The target is a Cupin 2 conserved barrel domain protein from Bacteroidota.

Target sequence: MKVEKEVICLGHRIIPHQTSGSYDLIEGISAPGVPGPPPHYHSKYHEVFVVTEGALEFLIDGNPVTVKAGESIDIPANTLHTFTNQGESNCRYLNIHSPKGFLGLFETFGVDASEQHAFEKSVAPDVISRVLQRATDFDMHIIVS

Starting minibinder sequence: MTAFEEFEEKLRGVFEEAGAPESELQKMLNYLSKNEDAFEAFKGQIKVLEPKEIVEALRFYLK

All structures and effects on binding described here come from computation, not experiment.

## Trial 1: K52L

According to the model, K52L likely diminishes binding greatly relative to the starting design. Lys52, in binder helix 4, only grazes target Ser145, yet the leucine variant cannot be placed reliably on the target. So marginal a contact does not explain the loss. Lys52 is retained.

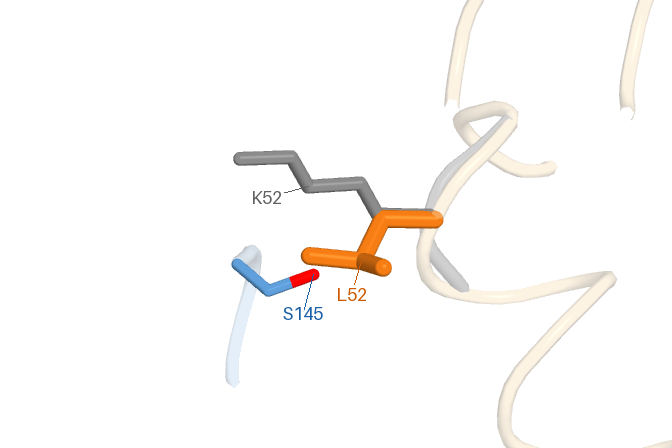
K52L near target Ser145, overlaid on the earlier pose, with the old side chain gray, the new one orange and the target blue. Here and below, any dashes link polar atoms that lie close in one sampled model; only those that persist from model to model count as bonds in the text.

## Trial 2: A38T

A38T in the binder is expected to lower affinity sharply. Ala38, in helix 3, rests against target loop residue Gly33, and the threonine variant has no well-defined binding mode. Glycine allows a close approach to the backbone, which may leave no room for a branched side chain. Ala38 stays.

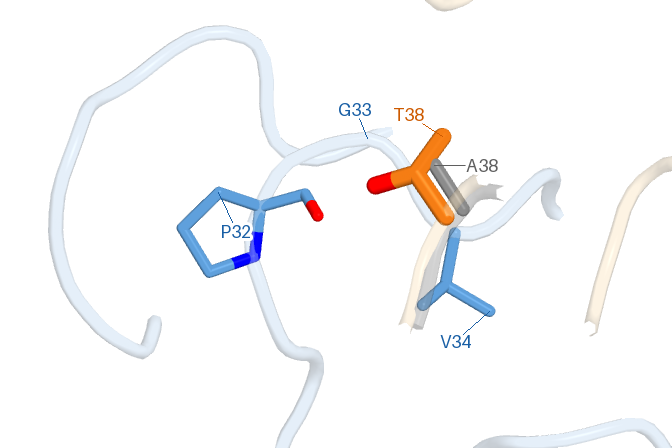
A38T overlaid on the earlier pose, beside target Pro32, Gly33 and Val34.

## Trial 3: A41Y

The prediction flags A41Y for a possible large loss of affinity. Ala41, a turn further along binder helix 3, lies against target Pro35. With tyrosine the complex is no longer predicted with confidence, plausibly because the ring is too large for a space that suits a methyl group. The mutation is dropped.

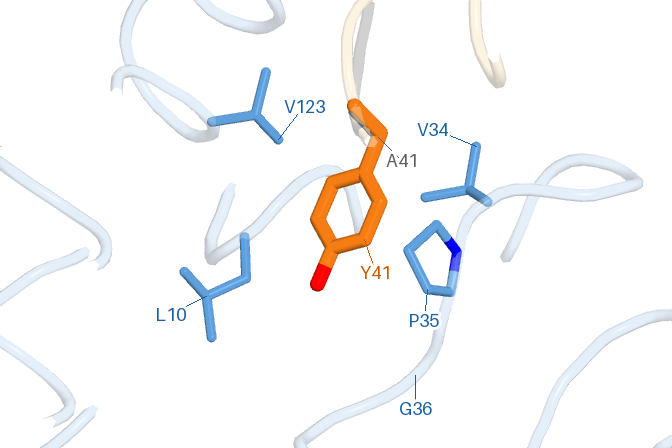
A41Y overlaid on the earlier pose, with target Val34, Pro35 and Val123.

## Trial 4: A41L/V48P/E56N

The A41L/V48P/E56N mutant is predicted to bind far less avidly than the starting design. Before mutation, binder Ala41 meets target Pro35, loop residue Val48 meets target Pro125 and Ile128, and Glu56 in helix 4 brushes target Ser145. The variant has no dependable placement. Leucine may crowd the interface and proline may distort the loop, but their effects cannot be separated. No mutation is kept.

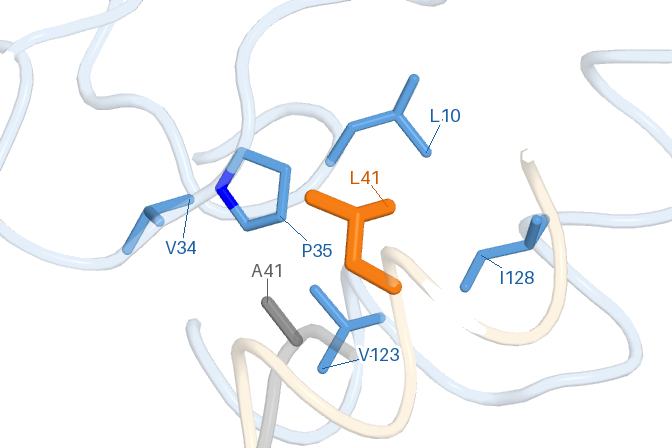
A41L with target Val34, Pro35, Val123 and Ile128.

## Trial 5: D37E/Q45L/Y61N

The computed verdict on D37E/Q45L/Y61N is greatly improved binding. In binder helix 3, Glu37 keeps the aspartate's contact with target Phe119 and also reaches Ala31. Leu45 preserves the glutamine's contact with target Pro35 and adds Ile128, placing a nonpolar side chain between two nonpolar partners.

In binder helix 4, Tyr61 lies against target Pro35, Gly36, Thr82 and Thr84, with hydrogen bonds to Thr82 and the Pro37 backbone. The smaller Asn61 instead contacts target Gly33, Pro35 and Thr84, and hydrogen-bonds to Thr84. Better hydrophobic burial at position 45 and an easier fit at position 61 are both plausible, but this trial isolates neither. The triple mutant becomes the best design so far.

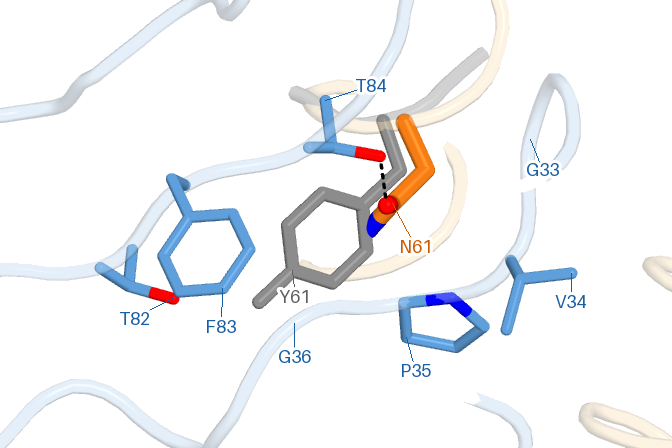
Y61N with target Gly33, Pro35, Gly36, Thr82 and Thr84.

## Trial 6: N35W/A38I/A41W

Predicted affinity following N35W/A38I/A41W turns out much lower than that of the best design so far. Binder loop residue Asn35 lightly touches target Pro32, while Ala38 and Ala41 sit against target Gly33 and Pro35, respectively. Enlarging all three leaves no credible docked arrangement, consistent with the crowding inferred from A38T and A41Y. The set is discarded.

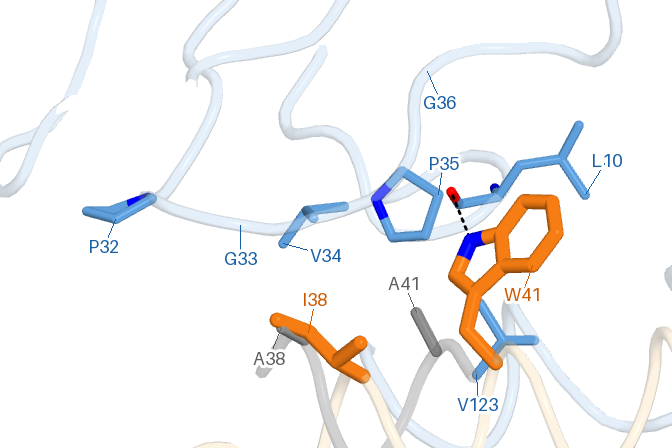
A41W and A38I beside the target segment from Pro32 to Gly36.

## Trial 7: G44H

The model suggests that G44H likely diminishes binding severely. Gly44, in binder helix 3, makes only glancing contact with target Val123, Pro125 and Ile128. The histidine variant's position on the target is uncertain, so the gap over this glycine may be too narrow for a ring. Gly44 is retained.

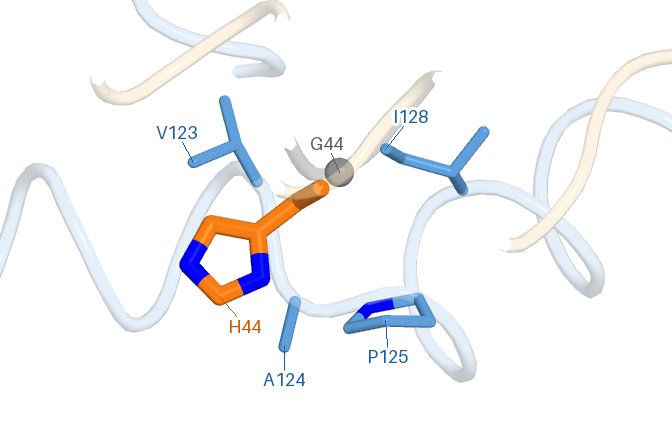
G44H with target Val123, Ala124, Pro125 and Ile128.

## Trial 8: F60V

F60V in the binder is expected to lower affinity. Phe60, in helix 4, covers target strand residues including Phe58, Leu59, Thr82, Phe83 and Thr84. Valine keeps only the hydrogen bond from its backbone to target Gln86, probably because it is too short to span this surface. Binder Asn61 gains a hydrogen bond to the target Gly36 backbone and binder Leu62 meets target Gly33, but these do not appear to compensate. Phe60 stays.

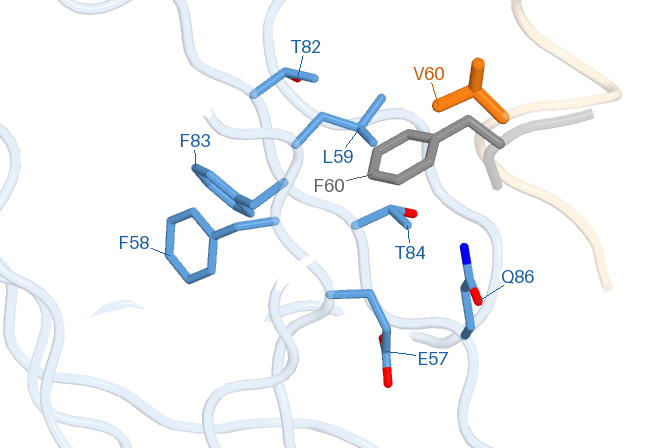
F60V with target Phe58, Leu59, Thr82, Phe83, Thr84 and Gln86.

## Trial 9: E37D

The prediction marks E37D as possibly neutral for affinity. Restoring the starting aspartate in binder helix 3 preserves the contacts with target Ala31 and Phe119. The gain in trial 5 therefore probably comes from Q45L, Y61N or both. Glu37 remains in place.

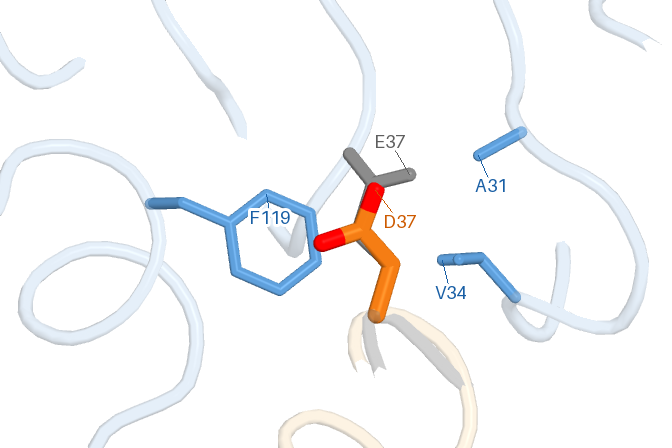
E37D with target Ala31, Val34 and Phe119.

## Trial 10: K47E

The K47E mutant should, by prediction, bind more avidly than the best design so far. Lysine and glutamate at this position, late in binder helix 3, both lie against target Pro125, so the contacts do not explain the gain. A longer-range electrostatic effect of the charge reversal is possible. K47E is carried forward.

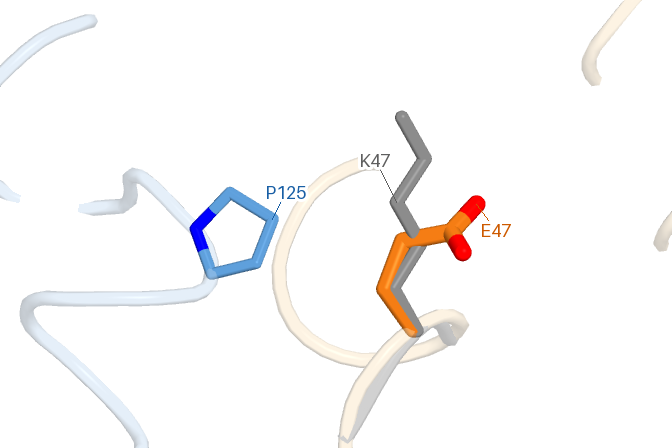
K47E beside target Pro125.

## Trial 11: E37D

For E37D, now alongside binder Glu47, the computed verdict is steady binding. Either acidic residue again contacts target Ala31 and Phe119, suggesting that the extra methylene of glutamate matters little in either background. The design keeps Glu37.

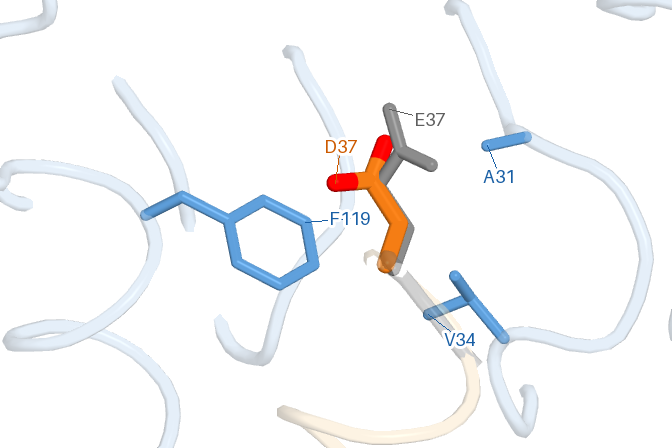
E37D near target Ala31, Val34 and Phe119.

## Trial 12: F60K

Modelled affinity following F60K turns out lower. Like valine, binder Lys60 keeps its backbone hydrogen bond to target Gln86 but loses the ring's contacts with the target strands, and binder Asn61 again gains a bond to the target Gly36 backbone. A long, flexible, charged side chain seems a poor substitute for a flat hydrophobic face. F60K is not adopted.

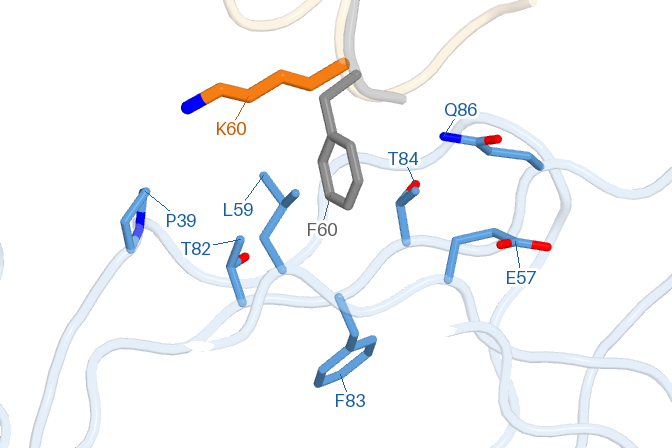
F60K with target Glu57, Leu59, Thr82, Phe83, Thr84 and Gln86.

## Trial 13: Y31R/F42D/F60Y

According to the model, Y31R/F42D/F60Y likely diminishes binding. In binder helix 2, Arg31 loses the tyrosine's contact with target Gly33 and finds no lasting replacement. In helix 3, Asp42 only skims target Pro35, against which the phenylalanine rests. Binder Tyr60 keeps most of the strand contacts and the bond to target Gln86, and adds a hydrogen bond to the target Glu57 backbone.

Elsewhere, binder Asn35 gains a hydrogen bond to the target Pro32 backbone and binder Ala41 reaches target Val123, while binder Asn61 loses its packing against target Thr84. Removing two aromatic rings from beside the target loop may outweigh the additions, although no mutation is tested alone. None is kept.

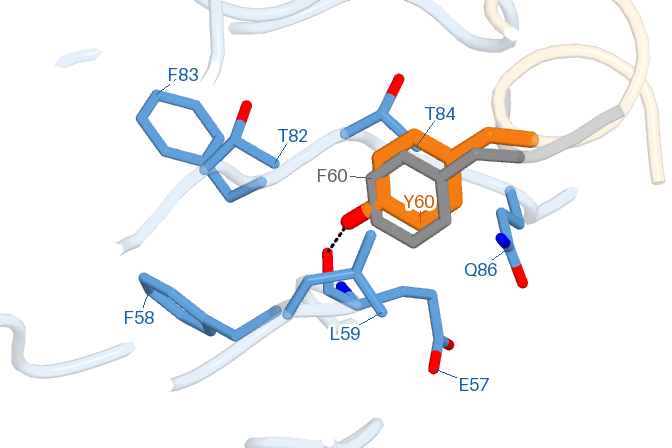
F60Y with target Glu57, Leu59, Thr82, Phe83, Thr84 and Gln86.

## Trial 14: F60D/L62Q/K63Y

F60D/L62Q/K63Y in the binder is expected to lower affinity drastically. Beforehand, Phe60 covers the target strands, and in the binder's tail Leu62 grazes target Gly33 and Lys63 lies against target Gln86. The variant yields no trustworthy complex. Replacing the ring with a small charged group probably contributes, but the loss exceeds that of F60V or F60K and may also involve the tail. The set is rejected.

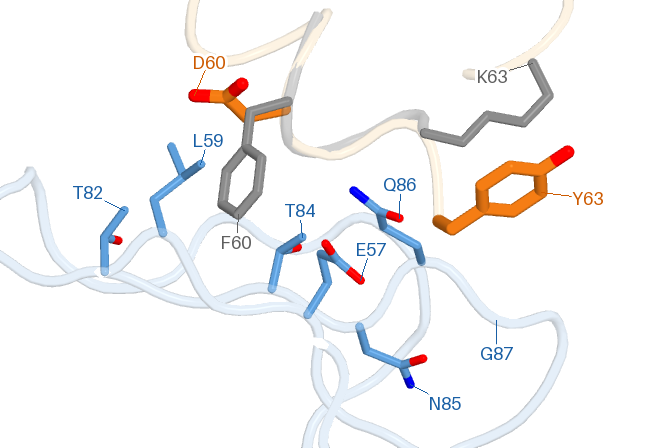
F60D and K63Y overlaid on the earlier pose, with target Glu57, Leu59, Thr84 and Gln86.

## Trial 15: E37Y/E40Y/E53V

The prediction flags E37Y/E40Y/E53V as possibly making no difference to affinity. In binder helix 3, Tyr37 still meets target Ala31 and Phe119, and Tyr40 still meets target Phe119 and Glu120 while removing a like-charge pairing with the latter. In helix 4, Val53 loses the glutamate's hydrogen bond to the target Ser145 backbone and most of its contact with Val144.

Binder Asn35 and Asn61 gain hydrogen bonds to the backbones of target Pro32 and Gly33, respectively, and binder Val48 reaches target Ser129. These changes may cancel, or each may be small. The design is left as it is.

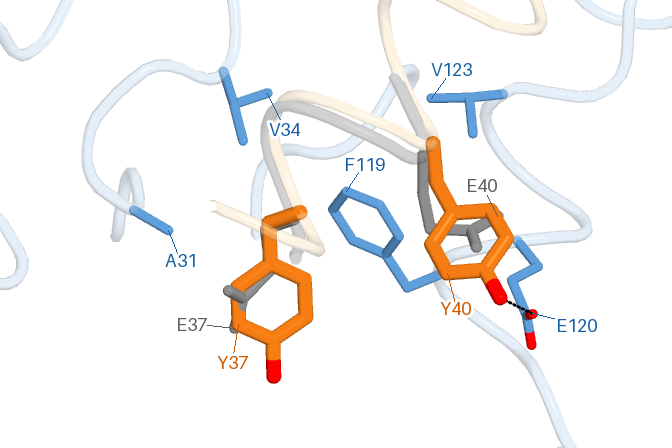
E40Y and E37Y with target Ala31, Phe119, Glu120 and Val123.

## Trial 16: E37Y

The E37Y mutant is predicted to bind about as well as the best design so far. Binder Tyr37 retains contact with target Phe119 but not Ala31. Since aspartate, glutamate and tyrosine perform alike, the position appears permissive. Glu37 stays.

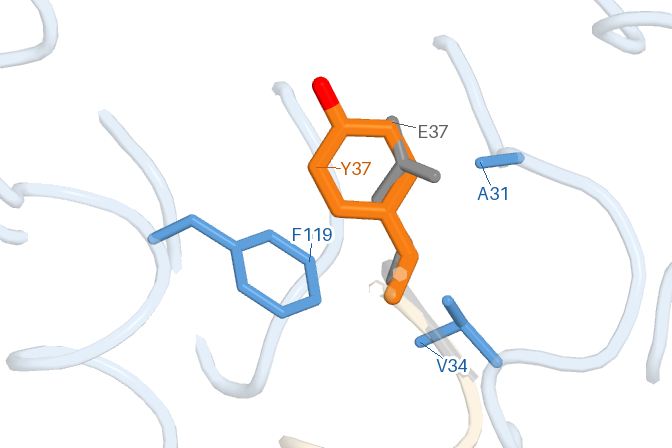
E37Y with target Ala31, Val34 and Phe119.

## Trial 17: E40Y

The computed verdict on E40Y alone is essentially steady binding. Binder Tyr40 keeps the contacts with target Phe119 and Glu120, and binder Tyr31 gains a hydrogen bond to the target Gly33 backbone. Removing the negative charge near target Glu120 brings no evident benefit, perhaps because solvent screens the repulsion. E40Y is not carried forward.

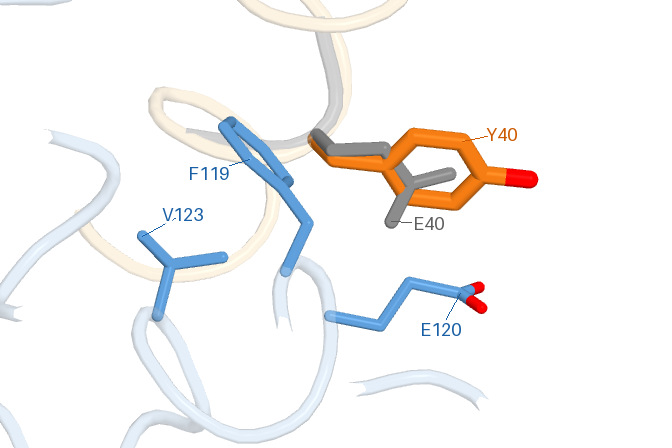
E40Y with target Phe119, Glu120 and Val123.

## Trial 18: E40Y/L49I/E53L

Predicted affinity following E40Y/L49I/E53L turns out about unchanged. Binder Tyr40 again meets target Phe119 and Glu120, and loop residue Ile49, like the leucine it replaces, only brushes target Leu132. Binder Leu53 stays against target Val144 but loses the hydrogen bond to Ser145, which suggests that this bond is dispensable. No mutation is adopted.

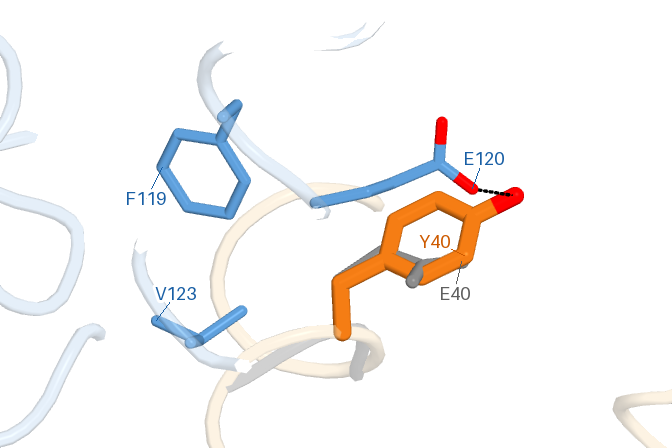
E40Y beside target Phe119, Glu120 and Val123.

## Trial 19: E53H

The model indicates that E53H likely has little effect on binding. Binder His53 contacts target Val144 and Ser145, and the hydrogen bond moves from the Ser145 backbone to that of Val144. Binder Asn35 gains a bond to the target Pro32 backbone, while binder Glu37 and Glu40 lose, respectively, contact with target Ala31 and the close charge pairing with target Glu120. The target's C-terminus seems to accept varied partners. Glu53 is retained.

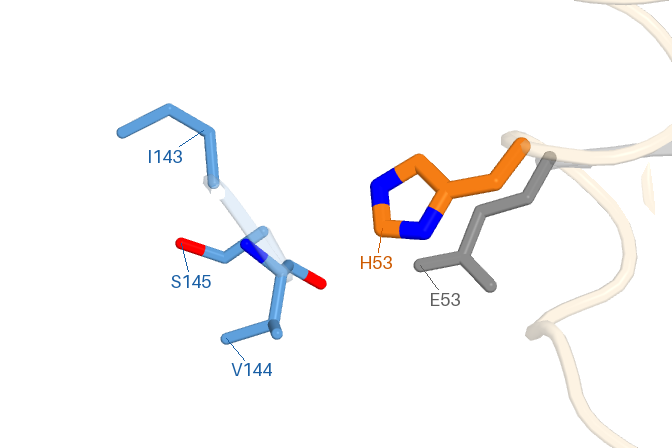
E53H with target Ile143, Val144 and Ser145.

## Final design and target preferences

The best design overall is that of trial 10, carrying D37E/Q45L/K47E/Y61N. Its interface is modelled with confidence, and it is predicted to bind far better than the starting design.

Final sequence: MTAFEEFEEKLRGVFEEAGAPESELQKMLNYLSKNEEAFEAFKGLIEVLEPKEIVEALRFNLK

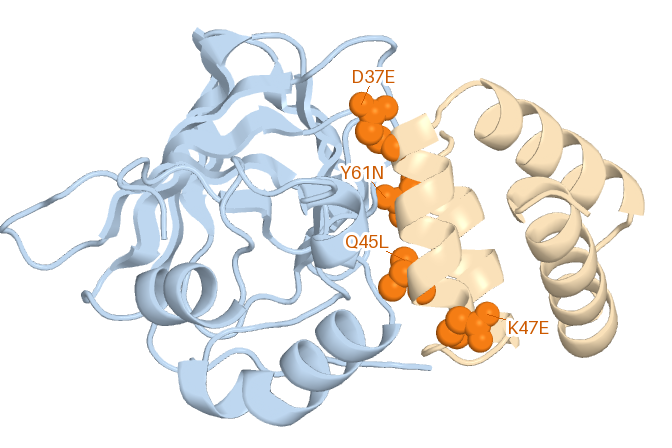
The final complex, with the target pale blue, the binder pale orange and the side chains that differ from the start as orange spheres.

The predictions favor an aromatic ring at binder position 60, lying across the target strands around Leu59 and Thr82 to Thr84. Phenylalanine does better than valine or lysine, while tyrosine is not tested alone. They also favor hydrophobic Leu45, bridging target Pro35 and Ile128, in combination with compact, polar Asn61, which hydrogen-bonds to target Thr84. Glutamate is preferred to lysine at binder position 47, beside target Pro125.

Where binder helix 3 approaches the target closely, the predictions favor the small residues Ala38, Ala41 and Gly44, and every variant that enlarges one fares far worse. Binder Tyr31 and Phe42, against target Gly33 and Pro35, also appear worth keeping, though only on the evidence of a combined mutation. Binder positions 37, 40 and 53 tolerate the substitutions tried without gaining from them. The main changes to avoid are added bulk at binder positions 38, 41 and 44, loss of the ring at 60, and leucine in place of Lys52.